Designing a minibinder against a VRR-NUC domain-containing protein

The target is a VRR-NUC domain-containing protein, with this sequence: MTYEELKEQHNSQSKRSNPKHEESKLQRSCVTWFRLQYPEYVLFAVPNGGYRNVKEAAIMKAEGVLAGVADLFLMLPRKGYSGMFIEMKYGLGKQSNEQIKFQTNSEEQGYKYVVANSLEGFMSEMNSYIR

The starting binder is: NIAFELMELFIATQDEKVFDALLELAEKYAARVQGKKEEEMTPEEKQQRKDGETILQLLRLYGKGAPPEERRKFVEEAQ

This is the structural model for those sequences.
């Protein structure tokens, strides 16, 4: 059984109570909306790797994967910031300690950092930042 | 057009698989215009961009619990 098969099996069995599945759908909706609304600007995801085992996780860290990095980055300077990081959360999801550390570091370096927990909130943050 | 056929099907069924198909279609339309300025888009791409926006608004109305008649009217007016 591959990791992807195991991951899909687990998600299917707990679909109604799987906040990661719902968070993924929210993120897809947000990215799609952004691409349709602002096709000329660059928004990209920072993949967390979806590690397959401990050995693969160690290799990814050696390749530069950093714990706590936000889900998305808007590569557009605006409002005195060098760009904007967006952390996606679903429902009552909260930032981890590593995500809070990343937020602090990014803000110290002149980036905007926001947490979006809905498509409406995401849209509001993007429009406010860009316009 | 396929976007509106799928939107009507979703209104009639509220089927999760139709929801997923609509999102995938909007993603496909978004990918076609990604990196383009408006003047670089063909008329077909502009229409698909508009249809993708319509899809996302329907899914948003559904997620917010909009009544079925409001969702139906939205699709009819967008068409």
């Amino acid at each position: 059984m591959t990791y992807e098969e195991l991951k899909e099996q687990h998600n299917s069995q707990s679909k109604r109570s799987n906040p990661k599945h719902e968070e993924s759908k929210l993120q897809r909706s947000c990215v799609t909306w952004f691409r349709l609304q602002y096709p000329e600007y660059v928004l990209f995801a920072v993949p967390n790797g979806g590690y397959r085992n401990v050995k693969e996780a160690a290799i990814m860290k050696a390749e530069g994967v950093l714990a706590g990095v936000a889900d998305l980055f808007l590569m557009l300077p605006r409002k005195g910031y060098s760009g904007m990081f967006i952390e996606m959360k679903y429902g009552l999801g909260k930032q981890s300690n590593e995500q809070i550390k990343f937020q602090t570091n990014s803000e110290e370096q002149g980036y905007k950092y926001v947490v979006a927990n809905s498509l409406e909130g995401f849209m509001s943050e993007m429009n406010s930042y860009i316009r | 057009n396929i976007a509106f056929e799928l939107m009507e099907l979703f209104i009639a069924t509220q089927d999760e698989k139709v929801f997923d198909a609509l999102l995938e279609l909007a993603e496909k339309y978004a990918a076609r215009v990604q990196g383009k300025k408006e003047e670089e888009m063909t008329p077909e791409e502009k229409q698909q961009r508009k249809d993708g926006e319509t899809i996302l608004q329907l899914l948003r109305l559904y997620g917010k619990g909009a009544p079925p008649e409001e969702r139906r009217k939205f699709v009819e007016e967008a068409q």

Every structure and every effect on binding described here comes from computation, not experiment.

The first trial, E53Q, removes the charge from a residue in the binder's third helix that rests against target Leu36. The mutant is predicted to fall far short of the starting design, which remains the incumbent. It cannot be placed on the target with confidence, so contacts offer no explanation.

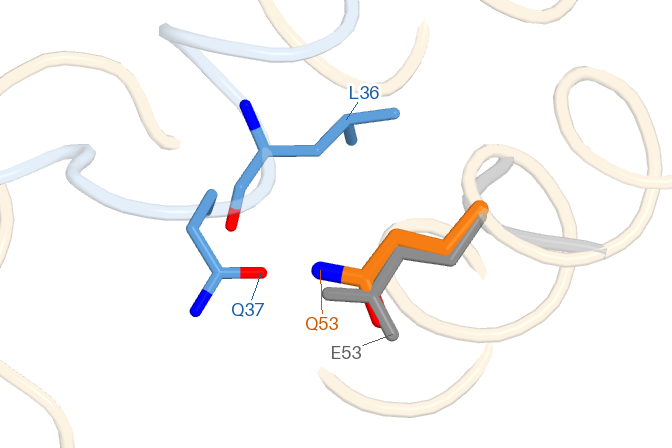
E53Q overlaid on the earlier pose near target Leu36 and Gln37, with the old side chain gray, the new one orange and target residues blue. Dashes in these pictures mark polar contacts in a single prediction; only those that persist from model to model count as bonds in the text.

G63E adds an acidic side chain to the same helix, where glycine makes no steady target contact. Predicted affinity drops sharply relative to the incumbent. Again, there is no reliable pose to interpret.

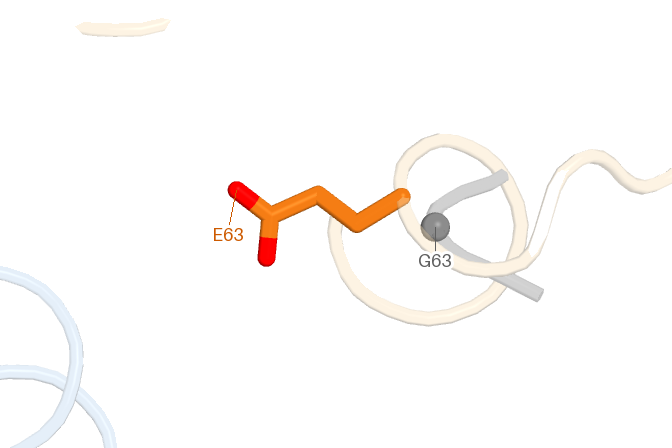
G63E, with no target residue close enough to draw.

E53K reverses the charge of the glutamate lying against target Leu36. The model estimates that binding improves, and this design becomes the incumbent. Lys53 keeps the contact, and binder Arg49 now also packs against Leu36. Lysine's long hydrocarbon stem may suit this nonpolar neighbor.

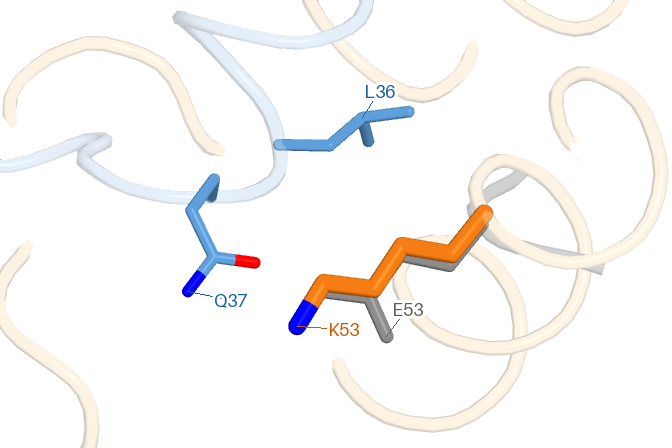
E53K beside target Leu36 and Gln37.

Q34E alters a binder loop residue that lies against target Arg35 and hydrogen-bonds to it. With this mutation, the binder is expected to trail the incumbent badly. Glu34 forms a salt bridge with Arg35, but binder Arg49 loses contact with target Pro39. The new charge pair apparently fails to compensate for disturbed packing around the loop.

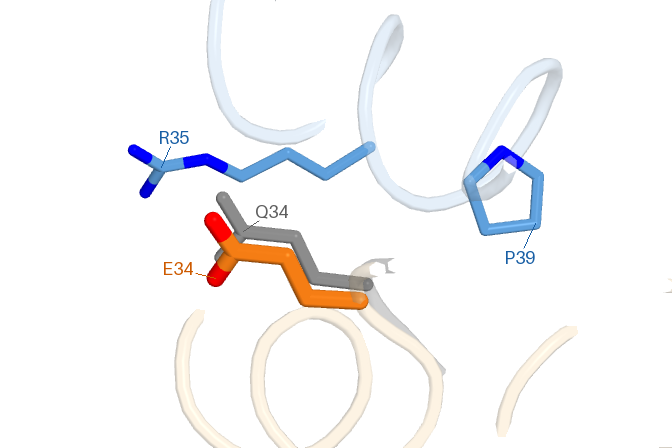
Q34E with target Arg35 and Pro39.

G63E is tried again, now alongside Lys53, replacing a glycine that still has no steady partner. This time the prediction is better binding, and the mutation is kept. Glu63 makes no steady contact either, so the interface does not explain the gain, although glutamate generally favors helices more than glycine does. The same mutation can fare very differently in different backgrounds.

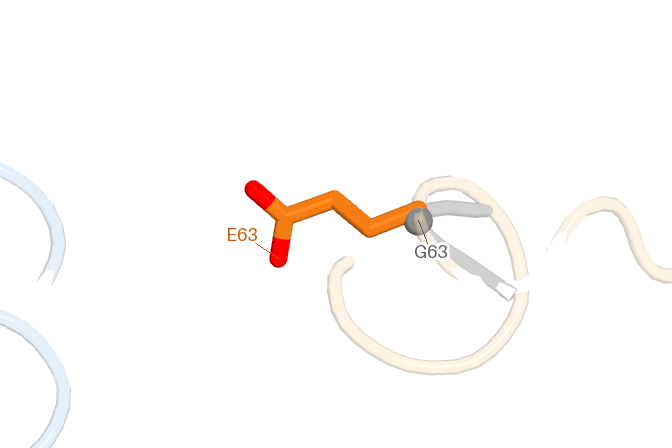
G63E in the Lys53 background, with no target residue in drawing range.

E8R reverses a charge in the binder's first helix, at a position with no regular target contact. The mutant is predicted to perform like the incumbent and is not retained. Binder Lys53 picks up target Gln37, but Arg8 stays out of the interface, which probably explains the tolerance.

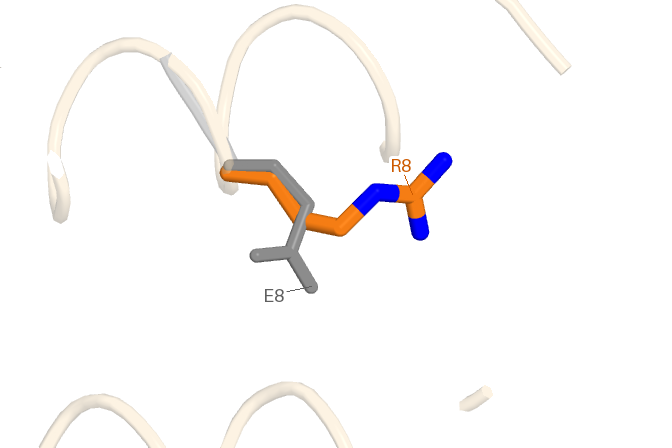
E8R, with no target residue nearby to show.

E16K replaces a second-helix glutamate that forms a salt bridge with target Lys25 while sitting near target Glu22. Predicted affinity decreases, and the incumbent stands. Lys16 now faces the like charge of Lys25, and binder Leu23 loses target Arg28, though binder Arg60 gains target Met123. Exchanging attraction for repulsion at Lys25 is the likely cost.

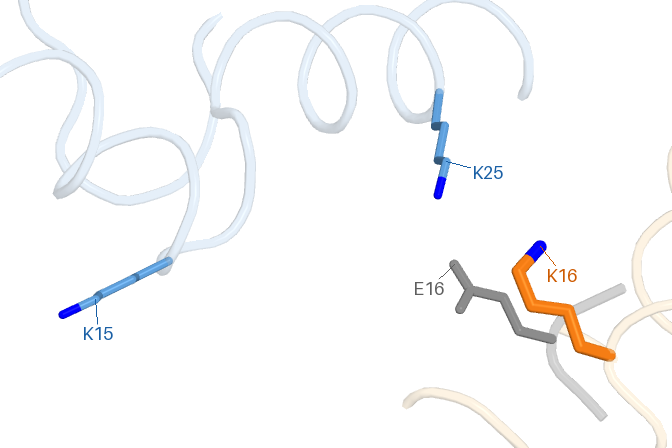
E16K with target Lys15 and Lys25.

K53Q puts a neutral amide in place of the lysine touching target Leu36. The model finds essentially no change in binding, so lysine stays. Gln53 preserves the contact, suggesting that positive charge is not essential here. Glutamine fared far worse in the first trial, when position 63 was still glycine, so its effect appears to depend on context.

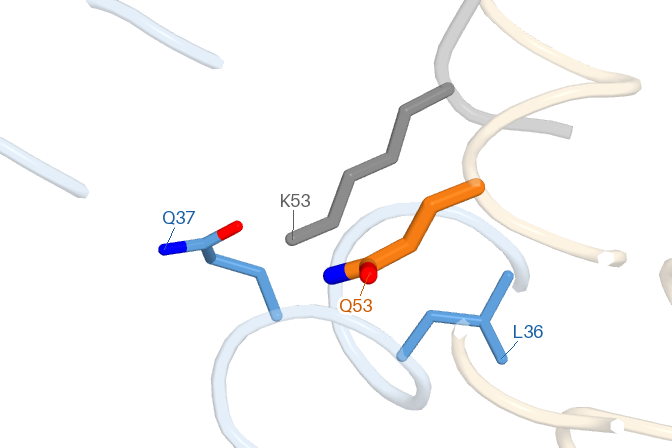
K53Q beside target Leu36 and Gln37.

R49N shortens a third-helix residue that hydrogen-bonds to the backbone of target Leu36 and lies against both Leu36 and Pro39. A binder carrying it is expected to be much weaker than the incumbent. Asn49 keeps both Leu36 interactions but no longer reaches Pro39. Binder Gln34 also loses its hydrogen bond to target Arg35, and binder Ala30 leaves target Thr32. As with Q34E, a large predicted loss accompanies separation from Pro39, suggesting that arginine's reach matters.

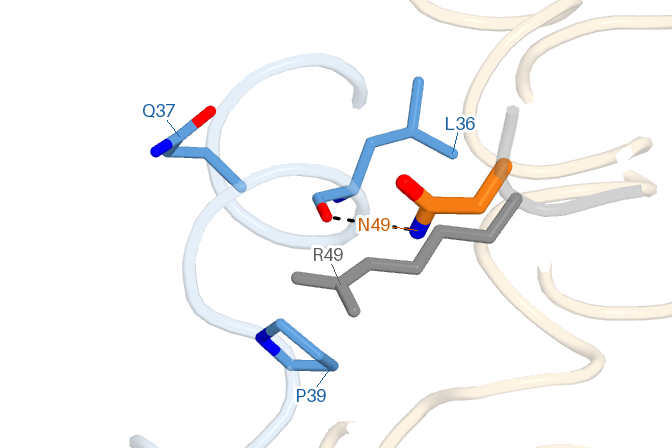
R49N with target Leu36, Gln37 and Pro39.

A21S adds a hydroxyl at a second-helix position with no steady target partner. The computed verdict is no real difference, and alanine stays. Ser21 likewise remains outside the interface, and a new salt bridge between binder Glu16 and target Arg16 brings no evident benefit.

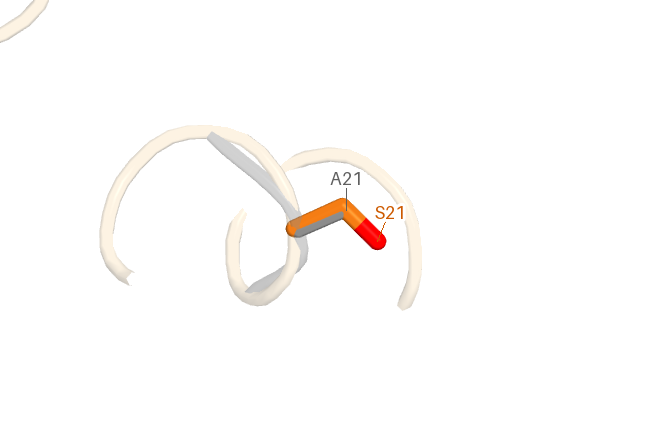
A21S, with no target residue near enough to include.

L59F enlarges a third-helix leucine that has no consistent contact with the target. The mutant is predicted to outperform the incumbent and takes its place. Phe59 only grazes target Ser29 and Leu119, but its neighbors adjust: Leu56 gains target Ser29, Arg60 gains Met123, and Glu63 gains Ser118. Binder Ala30 and Leu56 both give up target Thr32. The ring may help mainly by changing how the helix sits.

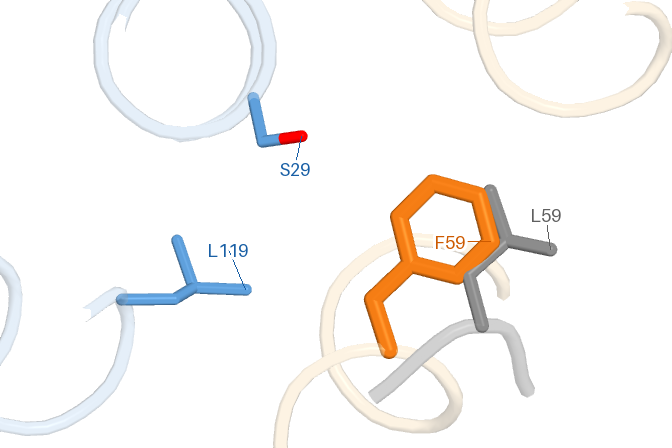
L59F with target Ser29 and Leu119.

R60H replaces a binder arginine that packs against target Glu120 and Met123 and forms a salt bridge with Glu120. Predicted affinity is maintained, and the incumbent is unchanged. His60 keeps the packing without the salt bridge, and the bridge from binder Lys64 to Glu120 disappears too. Covering this patch may matter more than pairing its charge.

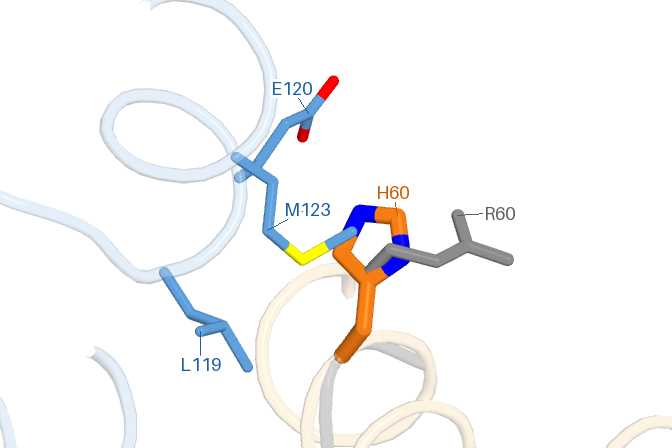
R60H with target Leu119, Glu120 and Met123.

E24K reverses the charge of a second-helix residue that only brushes target Arg28. The model estimates no appreciable effect on binding, and the mutation is dropped. Lys24 makes equally slight contact, probably too little for its charge to matter.

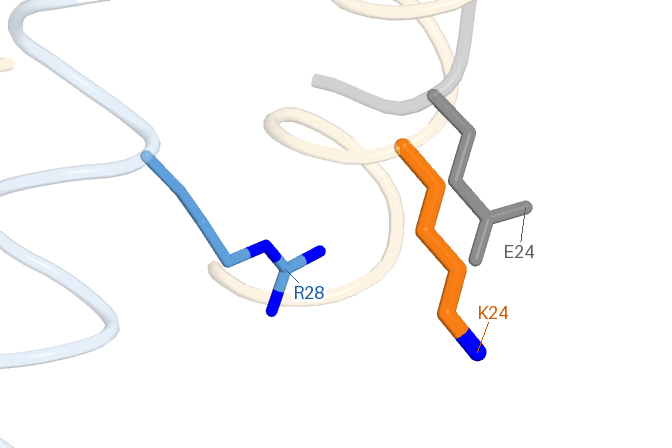
E24K near target Arg28.

F59D substitutes a small acid for the binder ring that skims target Ser29 and Leu119. With aspartate here, the binder is expected to underperform the incumbent. Asp59 still grazes Ser29 but loses Leu119. Contacts with target Thr32 return, while binder Glu16 and Asp20 lose their salt bridges to target Lys25. A large nonpolar side chain seems to support a more favorable seating.

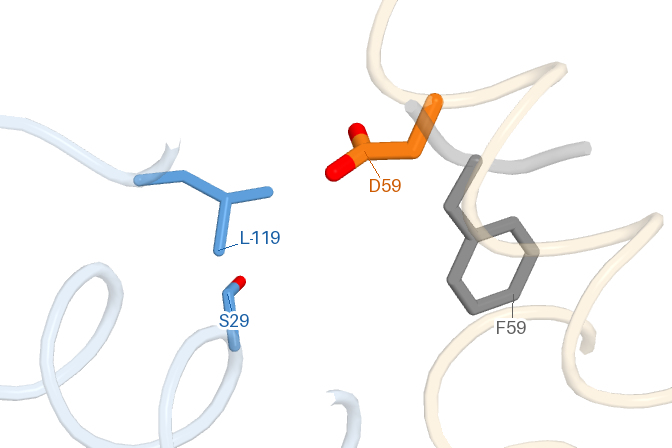
F59D with target Ser29 and Leu119.

L23E places an acid where a second-helix leucine lies against target Arg28. The prediction is weaker binding, so leucine stays. Glu23 forms no salt bridge with the arginine, or any steady contact. The pose shifts, gaining contacts at target Thr32 and Pro39 but losing both bridges to Lys25. Leucine probably works by covering the hydrocarbon part of Arg28.

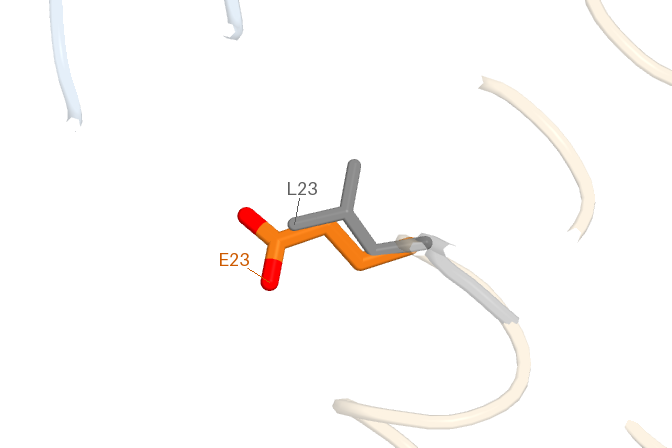
L23E, with no target residue close enough to appear.

L56Y puts a larger, aromatic side chain in place of the binder leucine nestled against target Ser29 and Trp33. The mutant is predicted to perform far below the incumbent. Tyr56 hydrogen-bonds to the backbone of target Ser29 and contacts Thr32, Trp33, Leu36 and Leu119, yet the binder shifts and both Lys25 salt bridges break. The ring is probably too bulky to fit without displacing the rest of the interface.

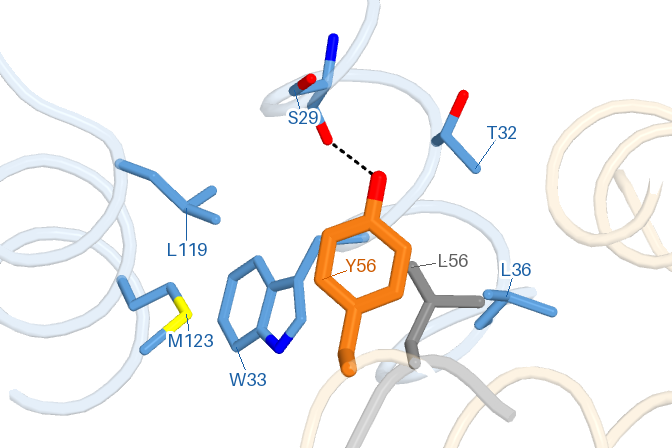
L56Y among target Ser29, Thr32, Trp33, Leu36, Leu119 and Met123.

The best design carries E53K/L59F/G63E and is predicted, with a confidently modelled interface, to bind far better than the starting design. Its sequence is: NIAFELMELFIATQDEKVFDALLELAEKYAARVQGKKEEEMTPEEKQQRKDGKTILQLFRLYEKGAPPEERRKFVEEAQ

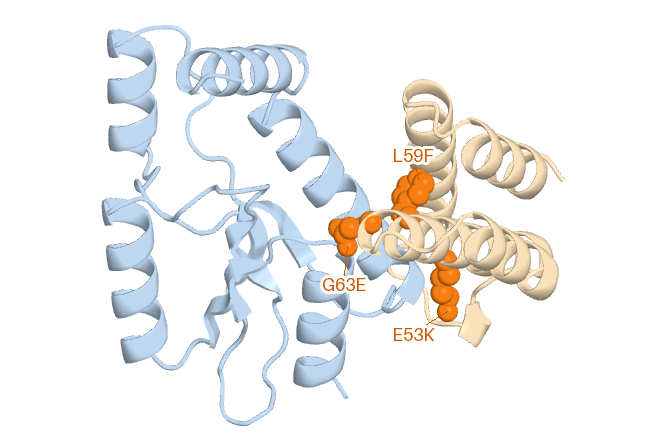
The final complex, with the target pale blue, the binder pale orange and the mutated side chains as orange spheres.

Against this target, the predictions favor a binder whose second helix offers acids at positions 16 and 20 to target Lys25, and a leucine at 23 to target Arg28, which also pairs with binder Glu27. Around target Arg35, Leu36 and Pro39, they favor neutral Gln34 and the long reach of Arg49, with lysine at 53 or, given Glu63, glutamine.

Along the rest of the third helix, they favor leucine at 56 against target Ser29 and Trp33, a large nonpolar residue at 59, and arginine or histidine at 60 over target Glu120 and Met123. Glu63 is favored once Lys53 is present, and in the final model it hydrogen-bonds to the backbone of target Leu119 and Glu120. Binder positions 8, 21 and 24 tolerate the changes tried. The predictions argue against a positive charge at 16, acids at 23, 34 or 59, a short side chain at 49 and extra bulk at 56, even where the change offers a new salt bridge or hydrogen bond.